Client: What is the target, and how does the starting design sit on it?

Target, mesencephalic astrocyte-derived neurotrophic factor: MRRMWATQGLAVALALSVLPGSRALRPGDCEVCISYLGRFYQDLKDRDVTFSPATIENELIKFCREARGKENRLCYYIGATDDAATKIINEVSKPLAHHIPVEKICEKLKKKDSQICELKYDKQIDLSTVDLKKLRVKELKKILDDWGETCKGCAEKSDYIRKINELMPKYAPKAASARTDL

Starting design, a 68-residue minibinder: PEFMEEMREEFDEFFATMERMVASGASLEELAAYQAQFIRKLQRELGDDDGELAQWVFEQYVAAYLAQ

This is the structural model for those sequences.
Amino acid sequence: MRRMWATQGLAVALALSVLPGSRALRPGDCEVCISYLGRFYQDLKDRDVTFSPATIENELIKFCREARGKENRLCYYIGATDDAATKIINEVSKPLAHHIPVEKICEKLKKKDSQICELKYDKQIDLSTVDLKKLRVKELKKILDDWGETCKGCAEKSDYIRKINELMPKYAPKAASARTDL
Amino acid sequence: PEFMEEMREEFDEFFATMERMVASGASLEELAAYQAQFIRKLQRELGDDDGELAQWVFEQYVAAYLAQ
Repeated sequence: MRRMWATQGLAVALALSVLPGSRALRPGDCEVCISYLGRFYQDLKDRDVTFSPATIENELIKFCREARGKENRLCYYIGATDDAATKIINEVSKPLAHHIPVEKICEKLKKKDSQICELKYDKQIDLSTVDLKKLRVKELKKILDDWGETCKGCAEKSDYIRKINELMPKYAPKAASARTDL
Repeated sequence: PEFMEEMREEFDEFFATMERMVASGASLEELAAYQAQFIRKLQRELGDDDGELAQWVFEQYVAAYLAQ
């Protein structure tokens, strides 16, 4: 039979040692870090790799070779690219070897380099529901840029909208179908 | 969570040792010193230079222990 008195005394002592105020990430904080390292972690589990810091570092370097855009920028900041100036890859590999959630890893990385958690994916516009007239010209240009298109002769916002509608069946056929429904 | 299974044996030993120390009349200072030693061990295992990750892990296991 356990000693109820000793267990209760220990429970009180331990409760006093747990302070409220552990930091939580704000919504949207560390978007790229959480998403990319989350995919990396799932890849390690799917392939059943040995969860050692050395193995995880090597796998992260390989995973980062395929990274592009904001995800390549993340890889650079954590030191997982050949040209990285700062090497903090062990701040990822060591806690990840213990299955620490990527959100907590990214929270700690934010304190090391705030640029890591400032990375955000470009906002993806749901073309099936969006009112193109309410978008800014900058956002309309980005839709075309993402498709690899340029708008020759575009001077006004309506020119960009017309070009996007013209190209939508080619690049976003599901959205084109949804928008023609009556 | 999977990390809660990863370090379970280590934390089971920590709680058992703390229970023995309390039963033997250990002072709060002795308990605090053992706890600090254990958290420093966690820091080394996690590569946690400022102790925030180790403290967060410790809090998760303490919460689980208290919920029993």

Consultant: The structures and outcomes here are model predictions, untested by experiment. The binder has three helices. The start of helix 1 meets the target's loop around His98 and His99, an acidic binder loop faces target Lys108 and Lys112, and helix 3 runs from target Pro95 and Lys104 to Leu10 and Leu14. Each mutant is compared with the template, the best design so far.

Client: What do E19F and V22F do together? Binder Glu19 grazes target Thr7 and Leu10, and Val22 brushes target Ala6.

Consultant: Predicted binding is essentially unchanged, so the template stays. Phe19 rests against target Ala6, Thr7 and Leu10, and Phe22 against Gly9, apparently to little benefit.

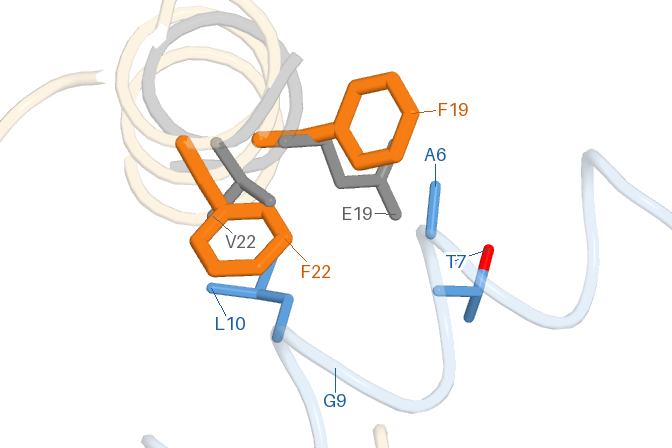
E19F and V22F beside target Ala6, Thr7, Gly9 and Leu10, with old side chains gray, new ones orange and target residues blue. Each close-up shows one of several predicted models, with close polar atoms joined by dashes; the description keeps to bonds found in a majority of the models.

Client: And L46I with L53F? Leu46, in helix 2, touches target His98 and Ile100; Leu53, in helix 3, touches target Pro95, Lys104 and Lys108.

Consultant: This mutant outperforms in silico and becomes the template. Ile46 keeps only His98, while Phe53 adds Ile100 and Ile105 to leucine's contacts. Binder Glu6 gains a hydrogen bond to target His98, and binder Asp48 loses its salt bridge to Lys108. The ring may fill a hydrophobic hollow better, though neither substitution is isolated.

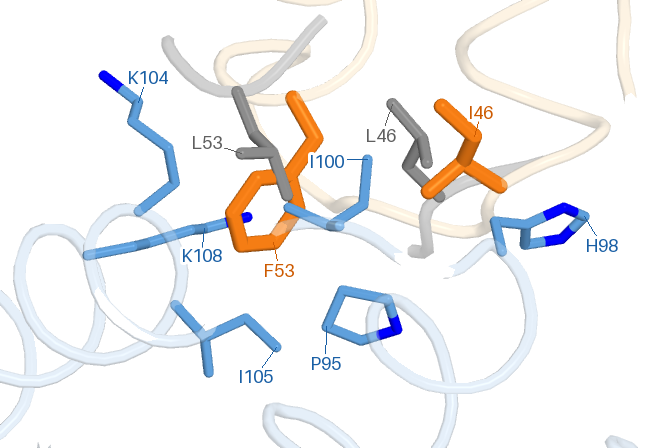
L53F and L46I with target Pro95, His98, Ile100, Lys104, Ile105 and Lys108.

Client: What about F3Y in helix 1, where Phe3 lies against target His99?

Consultant: It makes no appreciable predicted difference and is not kept. Tyr3 touches target His99 and Pro101, and its hydroxyl seems merely tolerated.

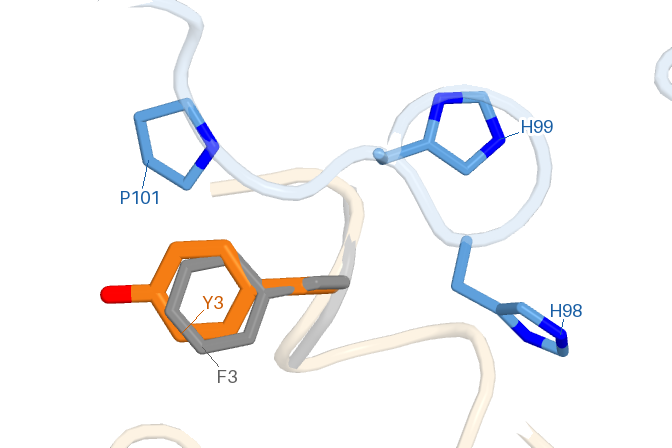
F3Y near target His98, His99 and Pro101.

Client: Met7, a turn along, contacts target His98. How does M7F fare?

Consultant: It is predicted to bind more tightly, and Phe7 joins the template. The partner is still His98; a flat, rigid ring plausibly fits the imidazole better than flexible methionine does.

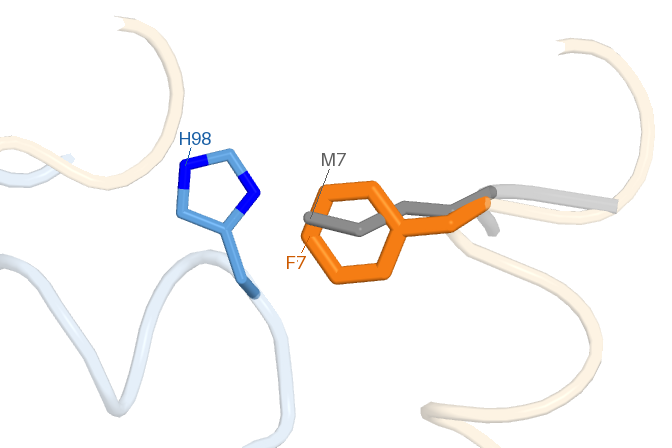
M7F beside target His98.

Client: What happens with F53E? Phe53 sits among target Pro95, Ile100, Lys104, Ile105 and Lys108.

Consultant: A large predicted loss, so Phe53 stays. Glu53 forms a salt bridge with Lys108 and still touches Pro95, but gives up both isoleucines and Lys104. Despite the surrounding lysines, this site appears to need nonpolar bulk more than an opposite charge.

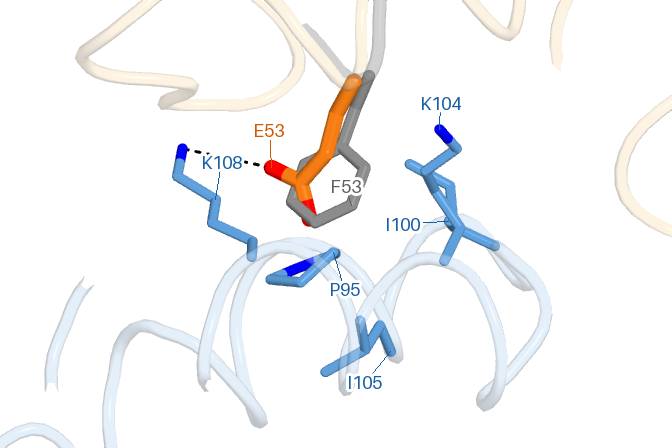
F53E with target Pro95, Ile100, Lys104, Ile105 and Lys108.

Client: How about F14M and D49W? Binder Phe14 touches target Leu14, and Asp49, in the loop, pairs with target Lys108 and Lys112 while lying near the like-charged Glu91.

Consultant: The mutant underperforms in silico and is dropped. Met14 has no lasting target contact. Trp49 hydrogen-bonds to Glu91 and leans on both lysines, but cannot form salt bridges. Either the lost packing or the lost charge could be responsible.

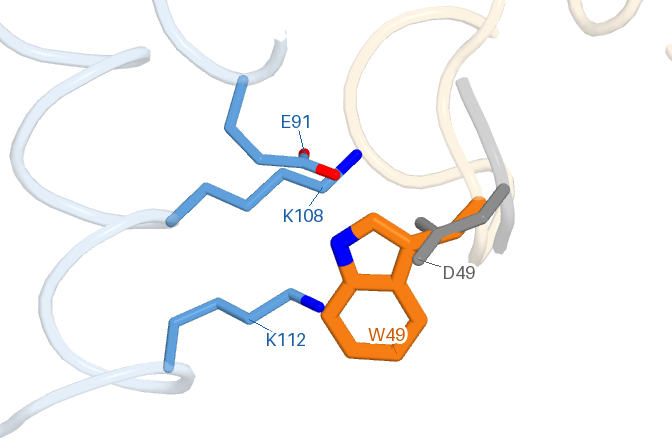
D49W with target Glu91, Lys108 and Lys112.

Client: What of E6D with E45I? Binder Glu6 touches and hydrogen-bonds to target His98, which also bonds to the backbone of binder Glu45.

Consultant: The two designs are about level in silico, and the template stands. Asp6 keeps glutamate's interactions, and Ile45 keeps the backbone bond, which presumably depends little on the side chain.

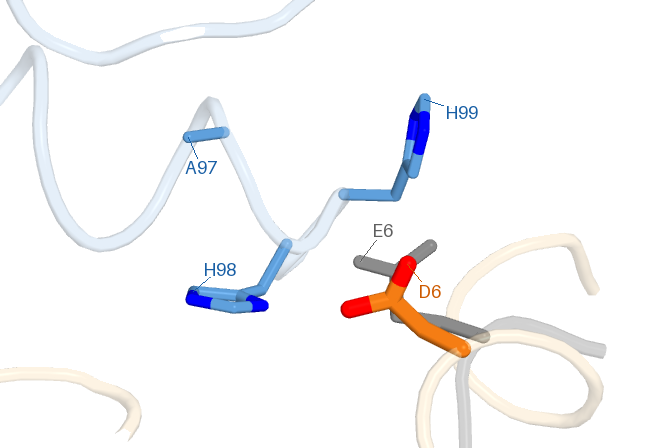
E6D near target Ala97, His98 and His99.

Client: Ile46 rests against target His98. What does I46E do?

Consultant: It is predicted to bind far more weakly and is discarded. Glu46 still touches His98, so the contacts alone don't explain this. Partly burying a carboxylate where leucine or isoleucine fits may be costly.

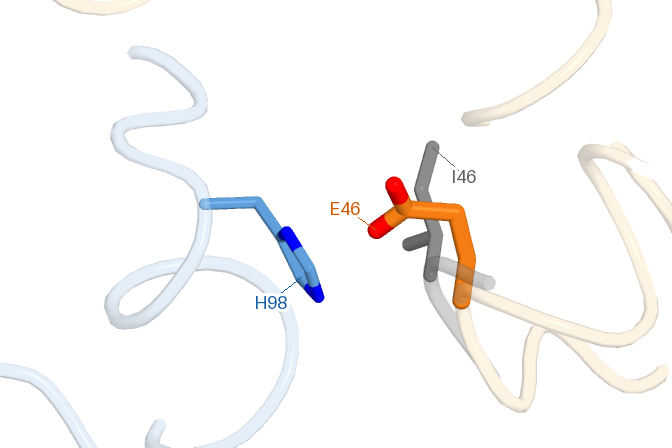
I46E beside target His98.

Client: And L28F with L66Y? Leu28, in helix 2, touches target Ala13, and Leu66, in helix 3, touches target Ala11.

Consultant: Neither a predicted gain nor a loss, so both leucines remain. Phe28 meets target Val12, and Tyr66 hydrogen-bonds to the backbone of target Ala6 and Thr7. Meanwhile binder Phe14 and Phe15 leave target Leu14, and binder Gln35 loses its bond to target Ser17. The changes may cancel out.

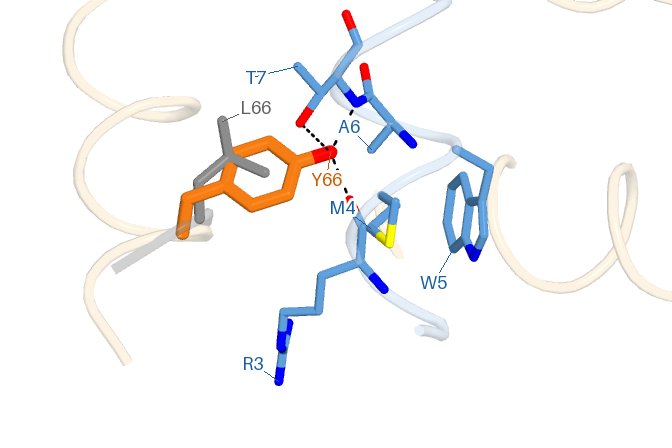
L66Y with target Arg3, Met4, Trp5, Ala6 and Thr7, the old binder laid onto the new pose.

Client: Suppose F3Y is combined with I46E. In this template Phe3 touches target His99 and Pro101, and Ile46 touches His98.

Consultant: That mutant underperforms severely in silico and is set aside. Tyr3 keeps only Pro101, and Glu46 stays against His98. I46E alone gives a similarly large drop, making it the likely cause.

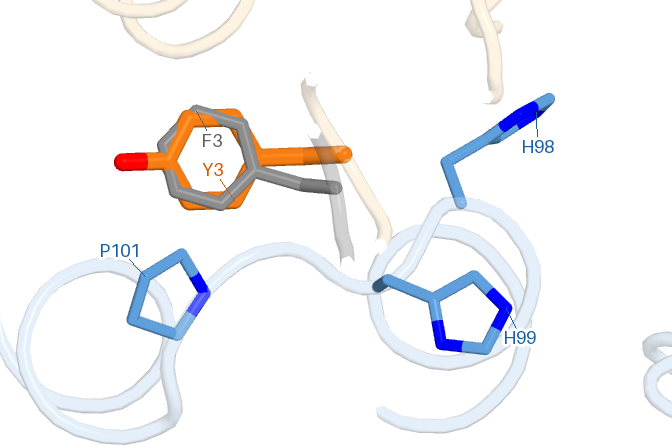
F3Y near target His98, His99 and Pro101.

Client: What does E59D do in helix 3, where Glu59 touches target Val18?

Consultant: Predicted binding holds steady, as does the template. Asp59 still reaches Val18, suggesting that side-chain length matters little here.

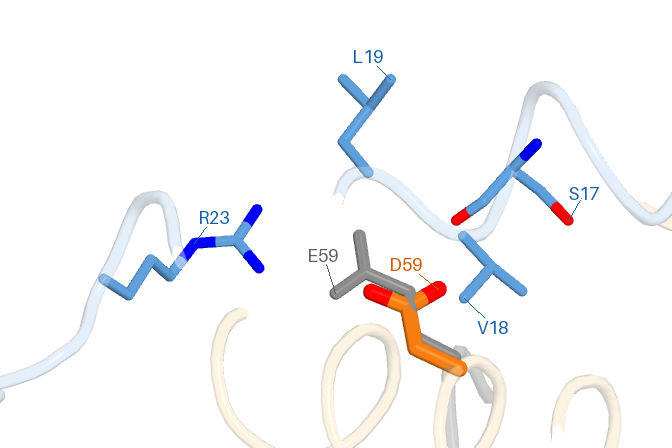
E59D with target Ser17, Val18, Leu19 and Arg23.

Client: And A63Q? Ala63, also in helix 3, has no consistent target contact.

Consultant: The mutant ties in silico and is not adopted. Gln63 finds no regular partner either, so the position probably contributes little to the interface.

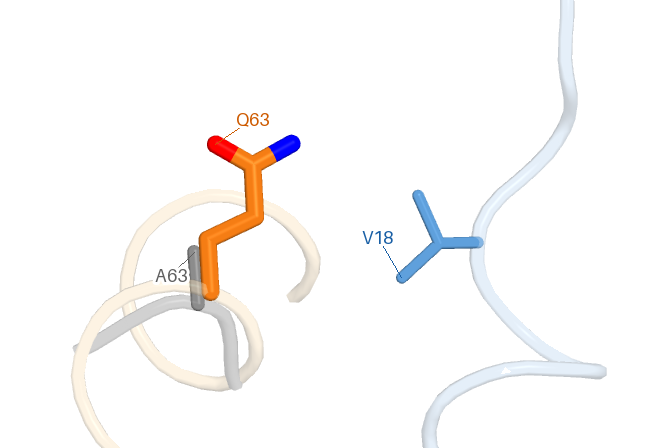
A63Q near target Val18.

Client: How do E2Q and W56T fare? Binder Glu2 forms a salt bridge with target Lys45 and touches His99; Trp56 lies on target Pro101 and Lys104.

Consultant: They bring a steep predicted loss, and neither is kept. Gln2 retains His99 but offers Lys45 only a neutral hydrogen bond, while the small Thr56 keeps Lys104 and loses Pro101. Both the charge pair and the broad indole surface could matter; their shares are unresolved.

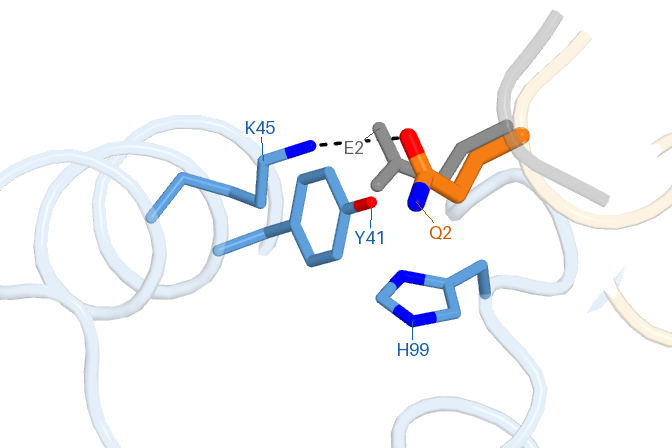
E2Q with target Tyr41, Lys45 and His99.

Client: What about F7M with K41E? Phe7 contacts target His98, while binder Lys41, in helix 2, has no stable target partner.

Consultant: This mutant is predicted to bind more weakly, leaving the template intact. Met7 still touches His98, and Glu41 stays out of steady contact. Undoing M7F probably explains the drop, though the charge reversal may contribute.

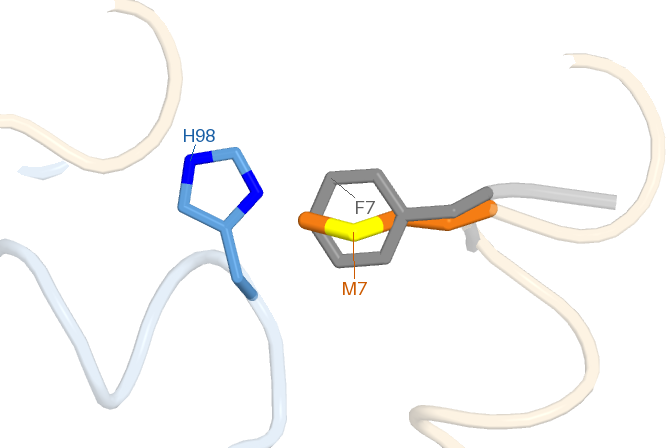
F7M beside target His98.

Client: And F7Y with L31I? Phe7 lies against target His98, and Leu31, in helix 2, only skims target Ala13.

Consultant: The predicted loss is large, so the pair is dropped. Tyr7 hydrogen-bonds to His98 instead of packing against it, binder Glu6 also stops packing there, and Ile31 has no steady target contact. The hydroxyl may spoil a close fit, but β-branched isoleucine could also disturb its helix.

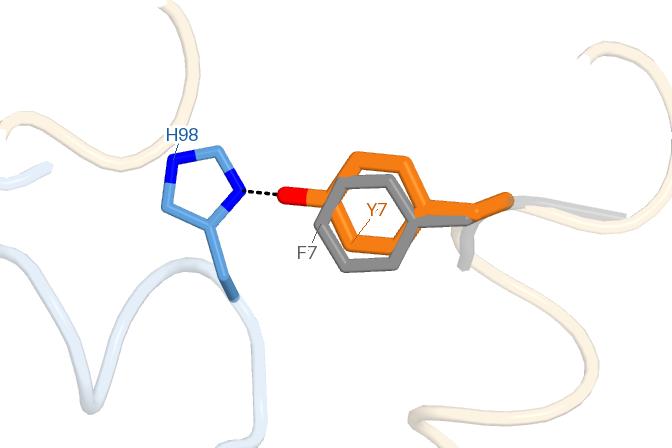
F7Y beside target His98.

Client: What comes of F3Y with E6H? Phe3 touches target His99 and Pro101, and Glu6 touches and hydrogen-bonds to target His98.

Consultant: A predicted gain, and both substitutions enter the template. Tyr3 rests on Pro101, while His6 keeps the hydrogen bond and lies against both His98 and His99. An imidazole can offer a polar bond and a flat face together. F3Y alone is neutral on an earlier template, which points toward His6, though the two may cooperate.

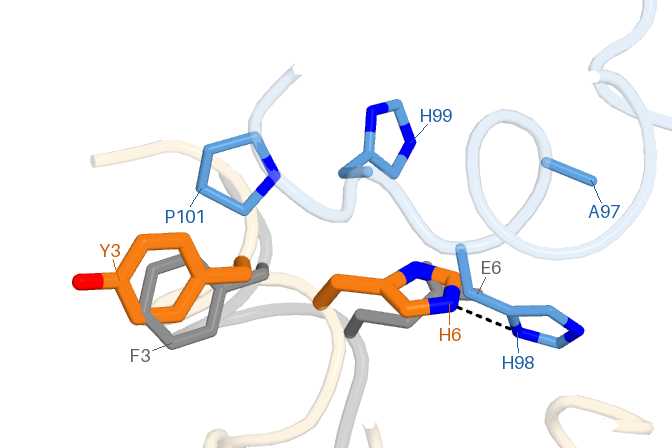
E6H and F3Y with target Ala97, His98, His99 and Pro101.

Client: Which design is best overall?

Consultant: That mutant, carrying F3Y, E6H, M7F, L46I and L53F. It is predicted to bind far more tightly than the starting design, with a confidently modelled interface.

Its sequence: PEYMEHFREEFDEFFATMERMVASGASLEELAAYQAQFIRKLQREIGDDDGEFAQWVFEQYVAAYLAQ

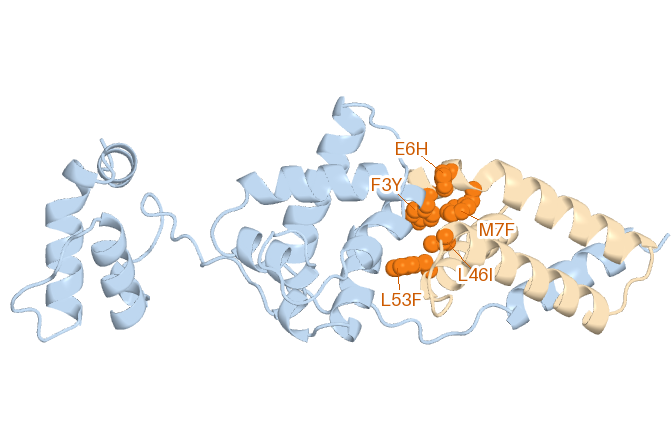
The whole final complex, with the target pale blue, the binder pale orange and side chains that differ from the start as orange spheres.

Client: So what does this target want from a binder?

Consultant: The predictions favor close packing around target His98 and the patch formed by Pro95, Ile100 and Ile105. On the binder, that means phenylalanine at 7 and 53, an aliphatic residue such as isoleucine at 46, and probably histidine at 6 beside either phenylalanine or tyrosine at 3.

On evidence from paired substitutions only, they also favor keeping Trp56 on target Pro101, Phe14 on target Leu14, and the acidic Glu2 and Asp49 facing target lysines. Binder positions 19, 22, 59 and 63 seem tolerant, and extra aromatics facing the target's N-terminal helix bring no net predicted gain. The models argue most clearly against glutamate at 46 or 53 and, less certainly, against tyrosine at 7: a new salt bridge or hydrogen bond appears a poor trade for snug nonpolar contact at these sites.